# A nanobody on the helical face of a DUF4298 protein

The surface covered by this nanobody lay along the helices of a DUF4298 domain-containing protein from Thermoprotei. It combined exposed leucine, valine and tryptophan side chains with lysines, arginines and a cluster of acidic residues. All structures and binding effects described here were predicted by computation, and none was measured.

Target sequence: MVGTITISKRTLNSLVKFVKEEIKKLQSELVAIDEELALLETKYGISSDDFLRMLQGEREWDLPEGSEPDIVEWEALLEQKKRLEKELKELRELWRQLQDYNRS

Starting nanobody: QVQLVESGGGLVQAGGSLRLSCAVSGRTDILFAVGWFRQAPGKEREFVAGILGIGGKTYVADSAKGRFTISRDNAKNSVYLQMDSLKPEDTALYYCAALEEYVRLSSLGRVNYDYWGQGTQVTVSS

Residues are numbered sequentially along each chain, not by an antibody scheme. Each mutant was built on the best design so far, called the baseline, and compared with it. All swaps were in the binder.

## CDR2 and the aromatic centre

Ile54Val + Ser107Asp scored above the starting design and became the baseline. In CDR2, Ile54 had rested against the target's Lys24, Gln27 and Ser28, and the shorter valine kept Lys24 and Gln27. Position 107, in CDR3, had no lasting contact as either serine or aspartate. The contacts did not explain the gain, and neither swap could be credited alone.

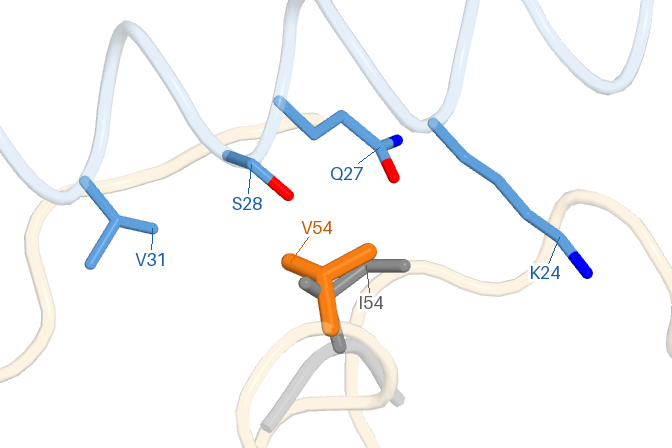
Ile54Val is shown with the old side chain in gray, the new one in orange and target Lys24, Gln27, Ser28 and Val31 in blue. Throughout, dashed lines are the polar contacts of just the one model drawn; a bond that most other predictions lack is treated as absent in the text.

Phe32Leu + Tyr102His fell far below the baseline. Phe32, in CDR1, had covered target Gln27 and Val31, whereas leucine kept only Gln27, adding a backbone hydrogen bond. Tyr102, in CDR3, had lain against target Leu30 and Val31 while hydrogen-bonding to Asp34 and the Leu30 backbone. Histidine preserved all but that backbone bond. The smaller side chains may have filled the centre of the interface less well, a loss that new contacts elsewhere did not offset.

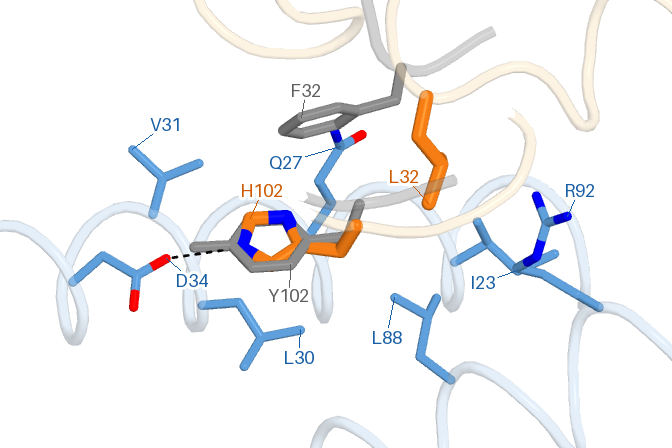
Tyr102His and Phe32Leu are shown among target residues including Gln27, Leu30, Val31 and Asp34.

Arg27Pro + Tyr102Phe + Arg104Leu also scored far below the baseline, and the binder could not be placed reliably. Arg27, in CDR1, had leaned on target Trp95, while Arg104, in CDR3, had formed salt bridges with target Asp34 and Glu41. Leucine removed that charge, phenylalanine lacked the tyrosine's hydrogen-bonding hydroxyl, and proline constrained the loop backbone. Any of these could have contributed.

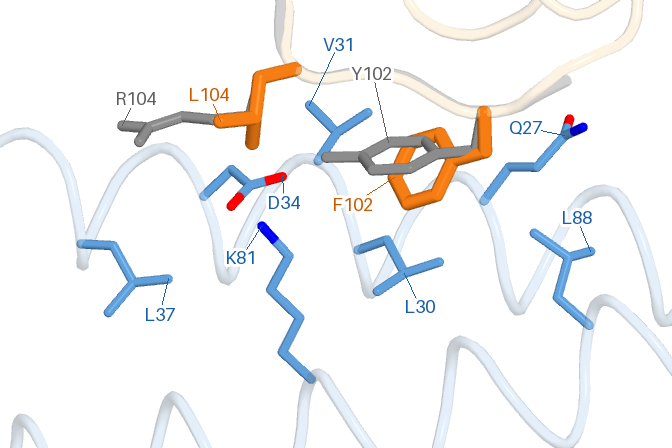
Tyr102Phe and Arg104Leu are laid onto the baseline pose near target Leu30, Val31, Asp34 and Leu37.

Leu105Phe scored about level with the baseline and was not kept. This CDR3 leucine had made no consistent contact, and phenylalanine only grazed target Asp34. Nearby, binder Tyr102 exchanged its Val31 contact and its bond to the Leu30 backbone for packing against target Lys81 and Glu85, apparently an even trade.

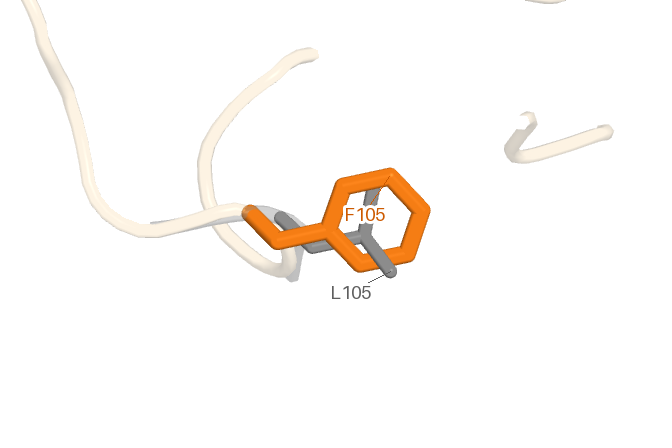
Leu105Phe is shown with no target residue close enough to be drawn.

## The loops around target Arg92 and Trp95

With Arg27Trp + Leu52Trp + Glu100Asn, the design dropped far below the baseline. The tryptophans kept their predecessors' partners, target Trp95 for position 27 and target Val31 for position 52 in CDR2, but binder Lys57 and Tyr102 lost their hold on Val31. In CDR3, the salt bridge from Glu100 to target Arg92 gave way to hydrogen bonding by a neutral asparagine. Crowding around Val31 and the missing charge pair were both plausible causes.

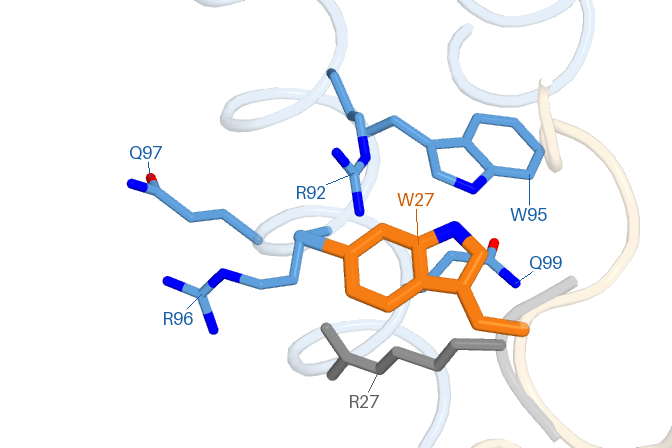
Arg27Trp is shown near target Arg92, Trp95, Arg96 and Gln99, with the old binder laid onto the new pose.

The CDR1 mutant Asp29Gln + Ile30Phe + Phe32Gln scored far below the baseline, with no dependable binding geometry. Asp29 had paired with target Lys20, Ile30 had touched target Lys20 and Trp95, and Phe32 had spanned target Gln27 and Val31. The loop lost a charge, gained bulk and traded a ring for an amide all at once, so the effects could not be separated.

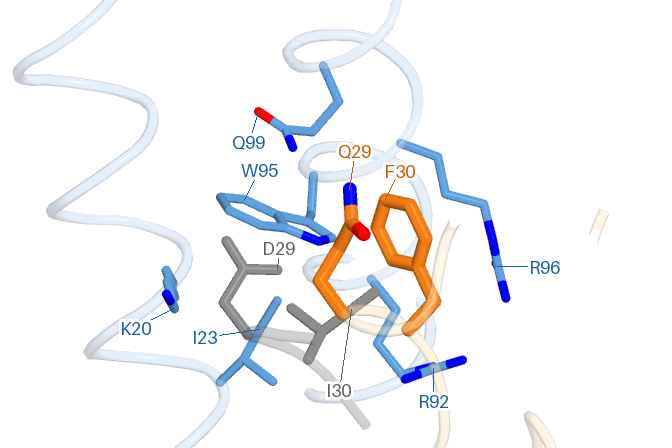
Ile30Phe and Asp29Gln are shown near target Lys20, Ile23, Arg92 and Trp95.

## The target helix from Lys24 to Asp34

Tyr102Ile, on its own, landed far below the baseline. Where tyrosine had combined packing on target Leu30 and Val31 with a hydrogen bond to Asp34, the mutant yielded no trustworthy arrangement of the complex. A short, branched hydrocarbon probably lacked both the reach and the polar tip that this mixed site called for.

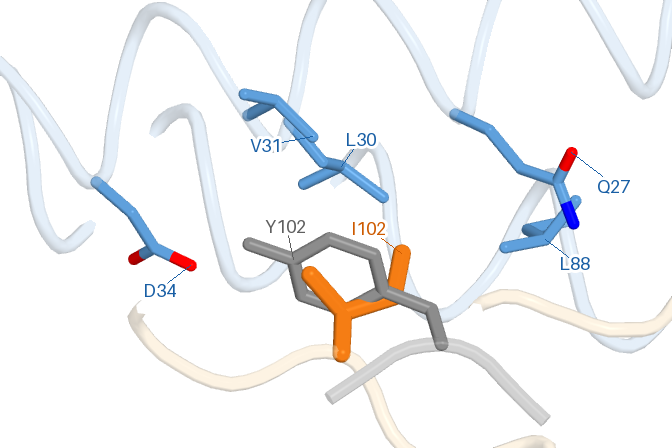
Tyr102Ile is shown with target Gln27, Leu30, Val31, Asp34 and Leu88.

Leu52Val + Tyr102Trp likewise scored far below the baseline and left the binder's position uncertain. Valine shortened a CDR2 side chain that had met target Val31. Tryptophan kept position 102 aromatic, but its wider ring and differently placed donor may have been a poor match for target Leu30 and Asp34. The swap at 52 could have shared the blame.

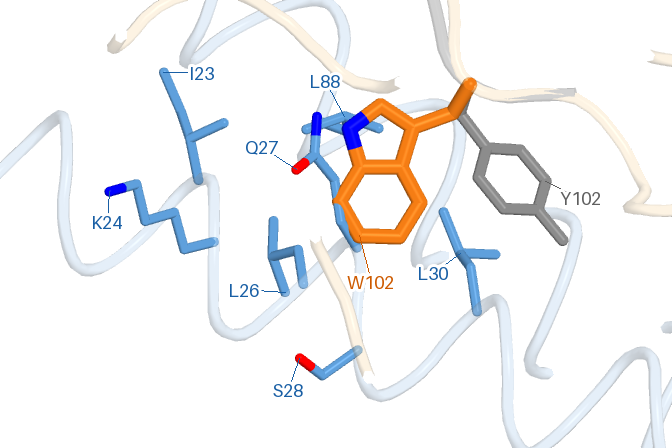
Tyr102Trp is laid onto the baseline pose near target Leu26, Gln27, Leu30 and Leu88.

Val54Trp came in below the baseline. The tryptophan met the same target residues as valine, Lys24 and Gln27, so its much larger surface brought CDR2 no new partner. This spot seemed better suited to a compact side chain.

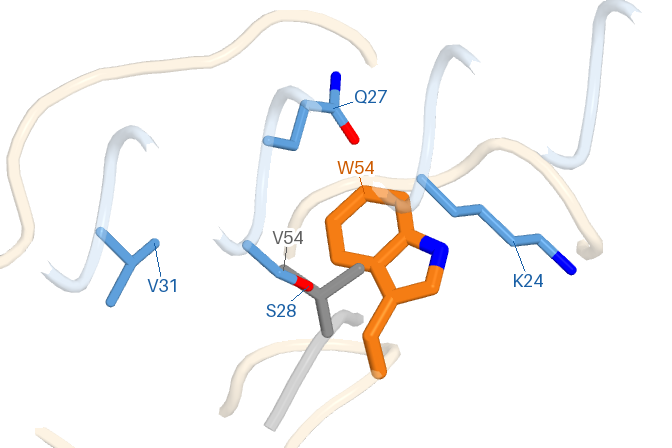
Val54Trp is shown beside target Lys24, Gln27, Ser28 and Val31.

Tyr102Leu scored far below the baseline, and no credible complex emerged. Leucine offered nonpolar surface for target Leu30 and Val31, but had neither a flat ring nor a hydroxyl for Asp34. Together with the isoleucine result, this suggested that hydrophobicity alone was not enough at position 102.

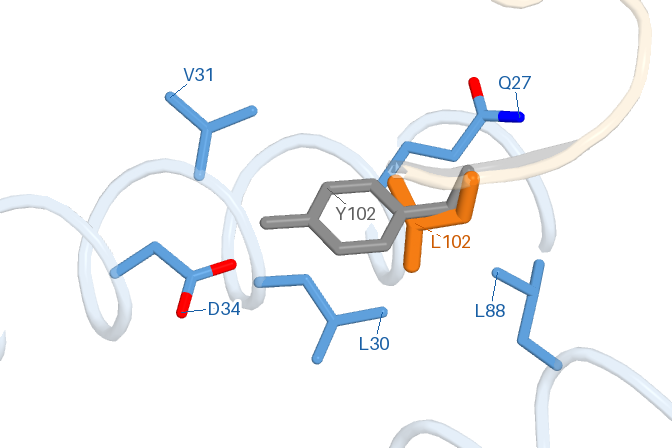
Tyr102Leu is laid onto the baseline pose with target Gln27, Leu30, Val31, Asp34 and Leu88.

## The charged flanks and the packing between them

Arg104Lys put the design below the baseline. Lysine still lay against target Asp34, but the salt bridges to Asp34 and Glu41 disappeared, and binder Tyr102 slipped off target Val31. Because the charge was unchanged, the likely difference was geometry: arginine reaches farther, and its broad guanidinium group can engage carboxylates in several directions.

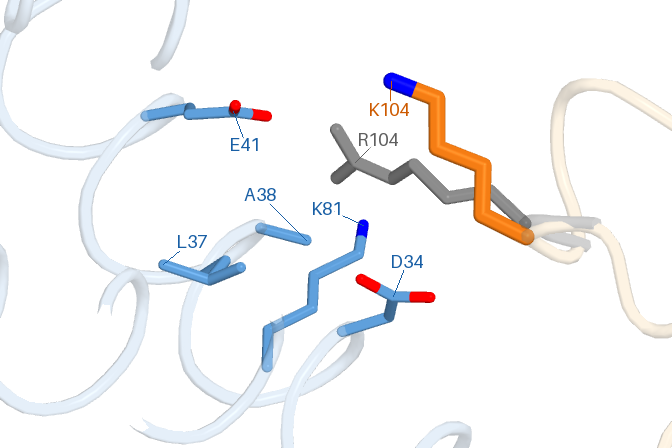
Arg104Lys is shown with target Asp34, Leu37, Ala38, Glu41 and Lys81.

Tyr102His + Arg104Thr scored far below the baseline, without a well-defined position on the target. Both original CDR3 residues had engaged target Asp34. Histidine shortened the aromatic side chain, and threonine had neither the length nor the charge to pair with target Glu41, so the loop probably lost much of its grip on the acidic patch.

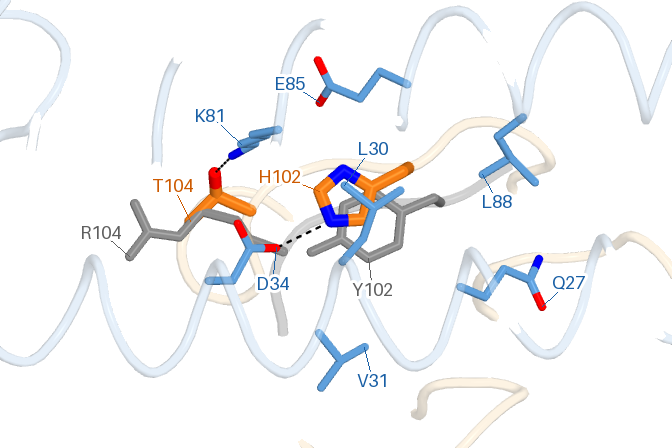
Tyr102His and Arg104Thr are shown near target Leu30, Val31, Asp34, Lys81 and Glu85.

For Phe32Thr, the result was below the baseline. The CDR1 ring had covered target Gln27 and Val31, whereas threonine merely brushed Gln27 and Arg92. Binder Lys57 also lost Val31. Neighbouring Asp29 and Ile30 found new contacts with target Trp95 and Arg92, respectively, but these apparently could not replace the ring's broad packing surface.

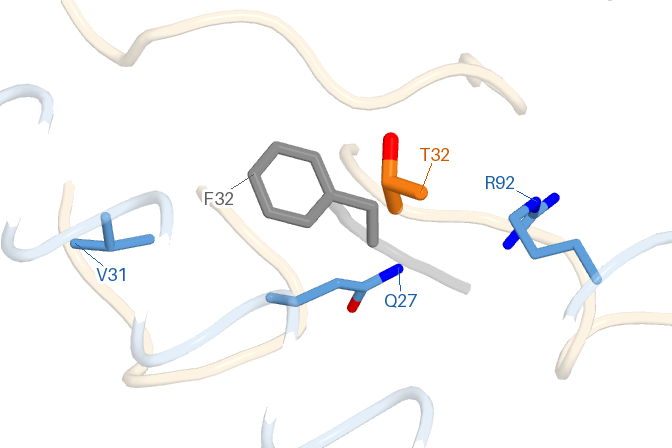
Phe32Thr is shown with target Gln27, Val31 and Arg92.

Lys57Ser + Ser106Thr + Arg110Leu sank far below the baseline. Lys57, in CDR2, had lain along target Val31 and Glu35 and formed a salt bridge with the glutamate, which serine scarcely reached. CDR3 positions 106 and 110 had no stable target contact before or after. The lost charge pair was the most visible explanation, although the other swaps might have altered the shape of CDR3.

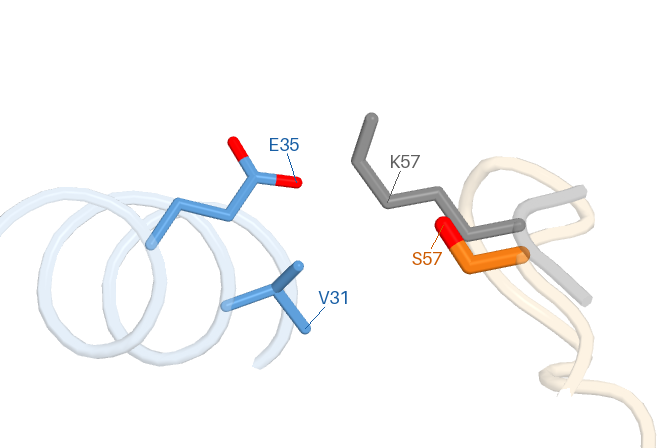
Lys57Ser is shown beside target Val31 and Glu35.

Asp29Leu alone was enough to score far below the baseline. The salt bridge to target Lys20 vanished, leucine found no regular partner, and the binder shifted. Its Leu31 gained contacts with target Arg92 and Trp95, but Phe32 left target Gln27, Glu100 lost its salt bridge to Arg92, and Tyr102 lost its bond to the target backbone. The CDR1 aspartate thus appeared to hold the wider interface in register.

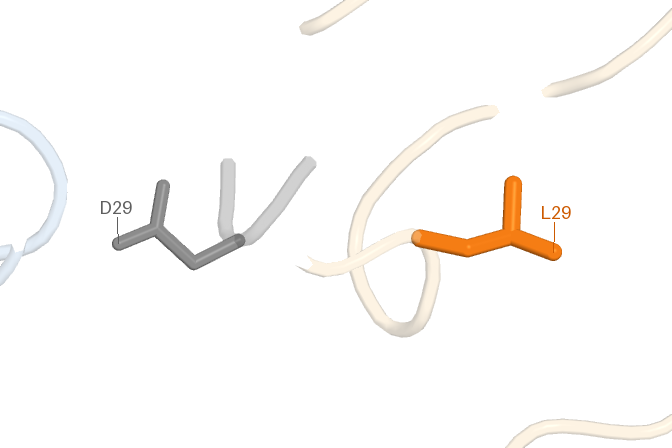
Asp29Leu is shown with the old binder laid onto the new pose and no target residue near enough to be drawn.

## Around target Val31 and Glu35

Leu52Ile scored above the baseline and was carried forward. Leucine had packed against target Val31, while its isomer touched that residue only lightly, so the contacts gave no clear reason for the gain. Branching closer to the backbone may have suited the local shape of CDR2.

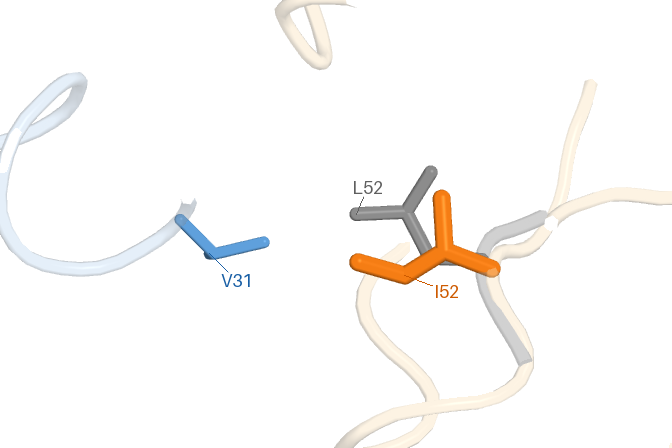
Leu52Ile is shown next to target Val31.

Gly53Leu + Lys57Arg + Leu105Phe rose above that baseline and replaced it. In CDR2, position 53 remained without a steady partner, and Arg57 kept the salt bridge to target Glu35 while giving up Val31. In CDR3, Phe105 settled against target Asp34 and Glu35, where leucine had made no lasting contact. Binder Tyr102 gained target Glu85 and lost its bond to the Leu30 backbone, and binder Val54 released target Lys24. Leu105Phe alone had been neutral earlier, so any benefit from the ring probably depended on the changes in CDR2.

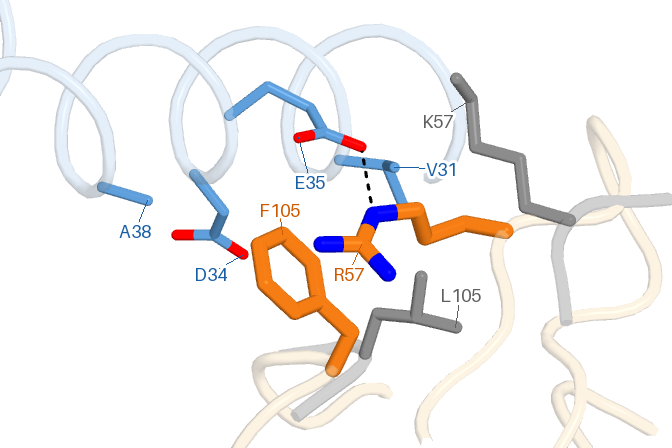
Lys57Arg and Leu105Phe are shown with target Val31, Asp34, Glu35 and Ala38.

Ile52Leu + Arg57Ser + Phe105Leu scored below the new baseline. Position 52 met target Val31 with either side chain, but serine lost the salt bridge to target Glu35, and Leu105 withdrew from Asp34 and Glu35. Binder Tyr102 moved from target Glu85 and Leu88 back to Val31 and the Leu30 backbone. Thinner coverage of the acidic patch could explain the decline, though the mutant also undid the favorable swap at 52.

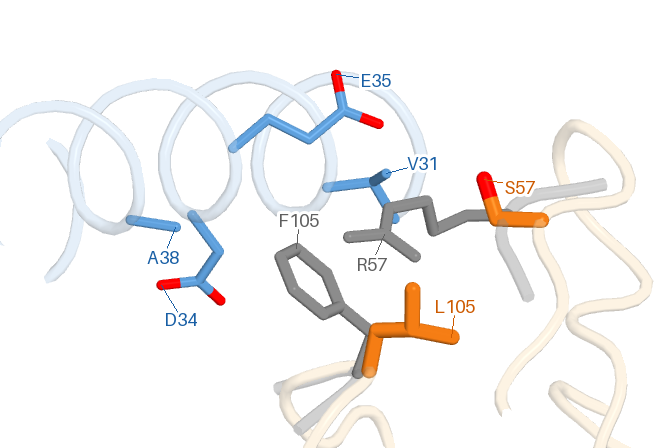
Phe105Leu and Arg57Ser are shown with target Val31, Asp34, Glu35 and Ala38.

## CDR1 against target Trp95

Ile30Phe scored about the same as the baseline and was not adopted. Isoleucine had rested on target Trp95, and phenylalanine kept that contact while extending to Gln99. This edge seemed to have room for a larger nonpolar group without rewarding it.

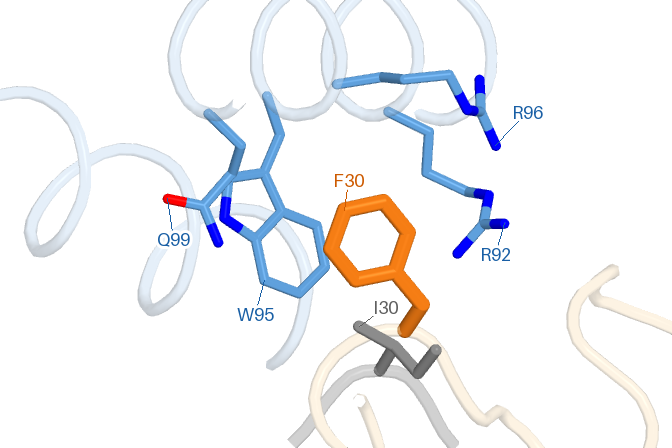
Ile30Phe is shown with target Arg92, Trp95, Arg96 and Gln99.

## The interface as a whole

The best design carried Leu52Ile + Gly53Leu + Ile54Val + Lys57Arg + Leu105Phe + Ser107Asp. It scored far above the starting nanobody, and its interface was predicted with confidence.

Final nanobody: QVQLVESGGGLVQAGGSLRLSCAVSGRTDILFAVGWFRQAPGKEREFVAGIILVGGRTYVADSAKGRFTISRDNAKNSVYLQMDSLKPEDTALYYCAALEEYVRFSDLGRVNYDYWGQGTQVTVSS

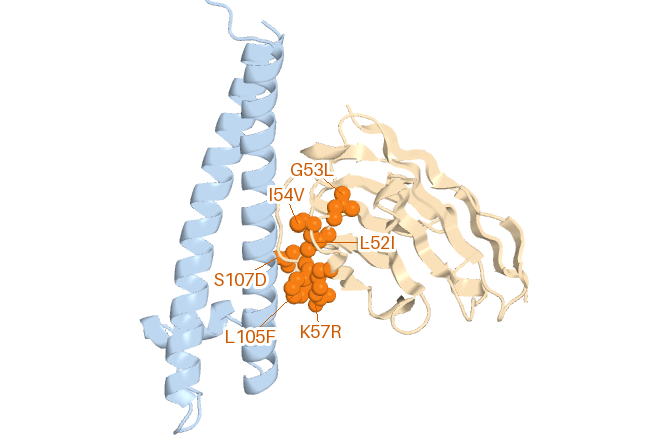
The final complex is shown with the target in pale blue, the binder in pale orange and the side chains that differ from the start as orange spheres.

The predictions favored an aromatic centre held between complementary charges. The binder's Phe32 covered target Gln27 and Val31, while Tyr102 lay against target Leu30, Glu85 and Leu88 and hydrogen-bonded to Asp34. Every mutant that replaced this tyrosine scored far below its baseline, although its bond to the target backbone was dispensable. Around the centre, the preferred binder presented acidic Asp29 and Glu100 to target Lys20 and Arg92, a long basic side chain at 57 to target Glu35, and arginine rather than lysine at 104 to target Glu41. The evidence for positions 57 and 100 came only from combined swaps.

In the supporting positions, the predictions favored isoleucine at 52 and a compact side chain at 54, accepted isoleucine or phenylalanine at 30, and accommodated Phe105 alongside the remodelled CDR2. They argued against aliphatic replacements for Tyr102, a small polar residue at 32, tryptophan at 54, and shortening or neutralizing the side chains that formed the salt bridges.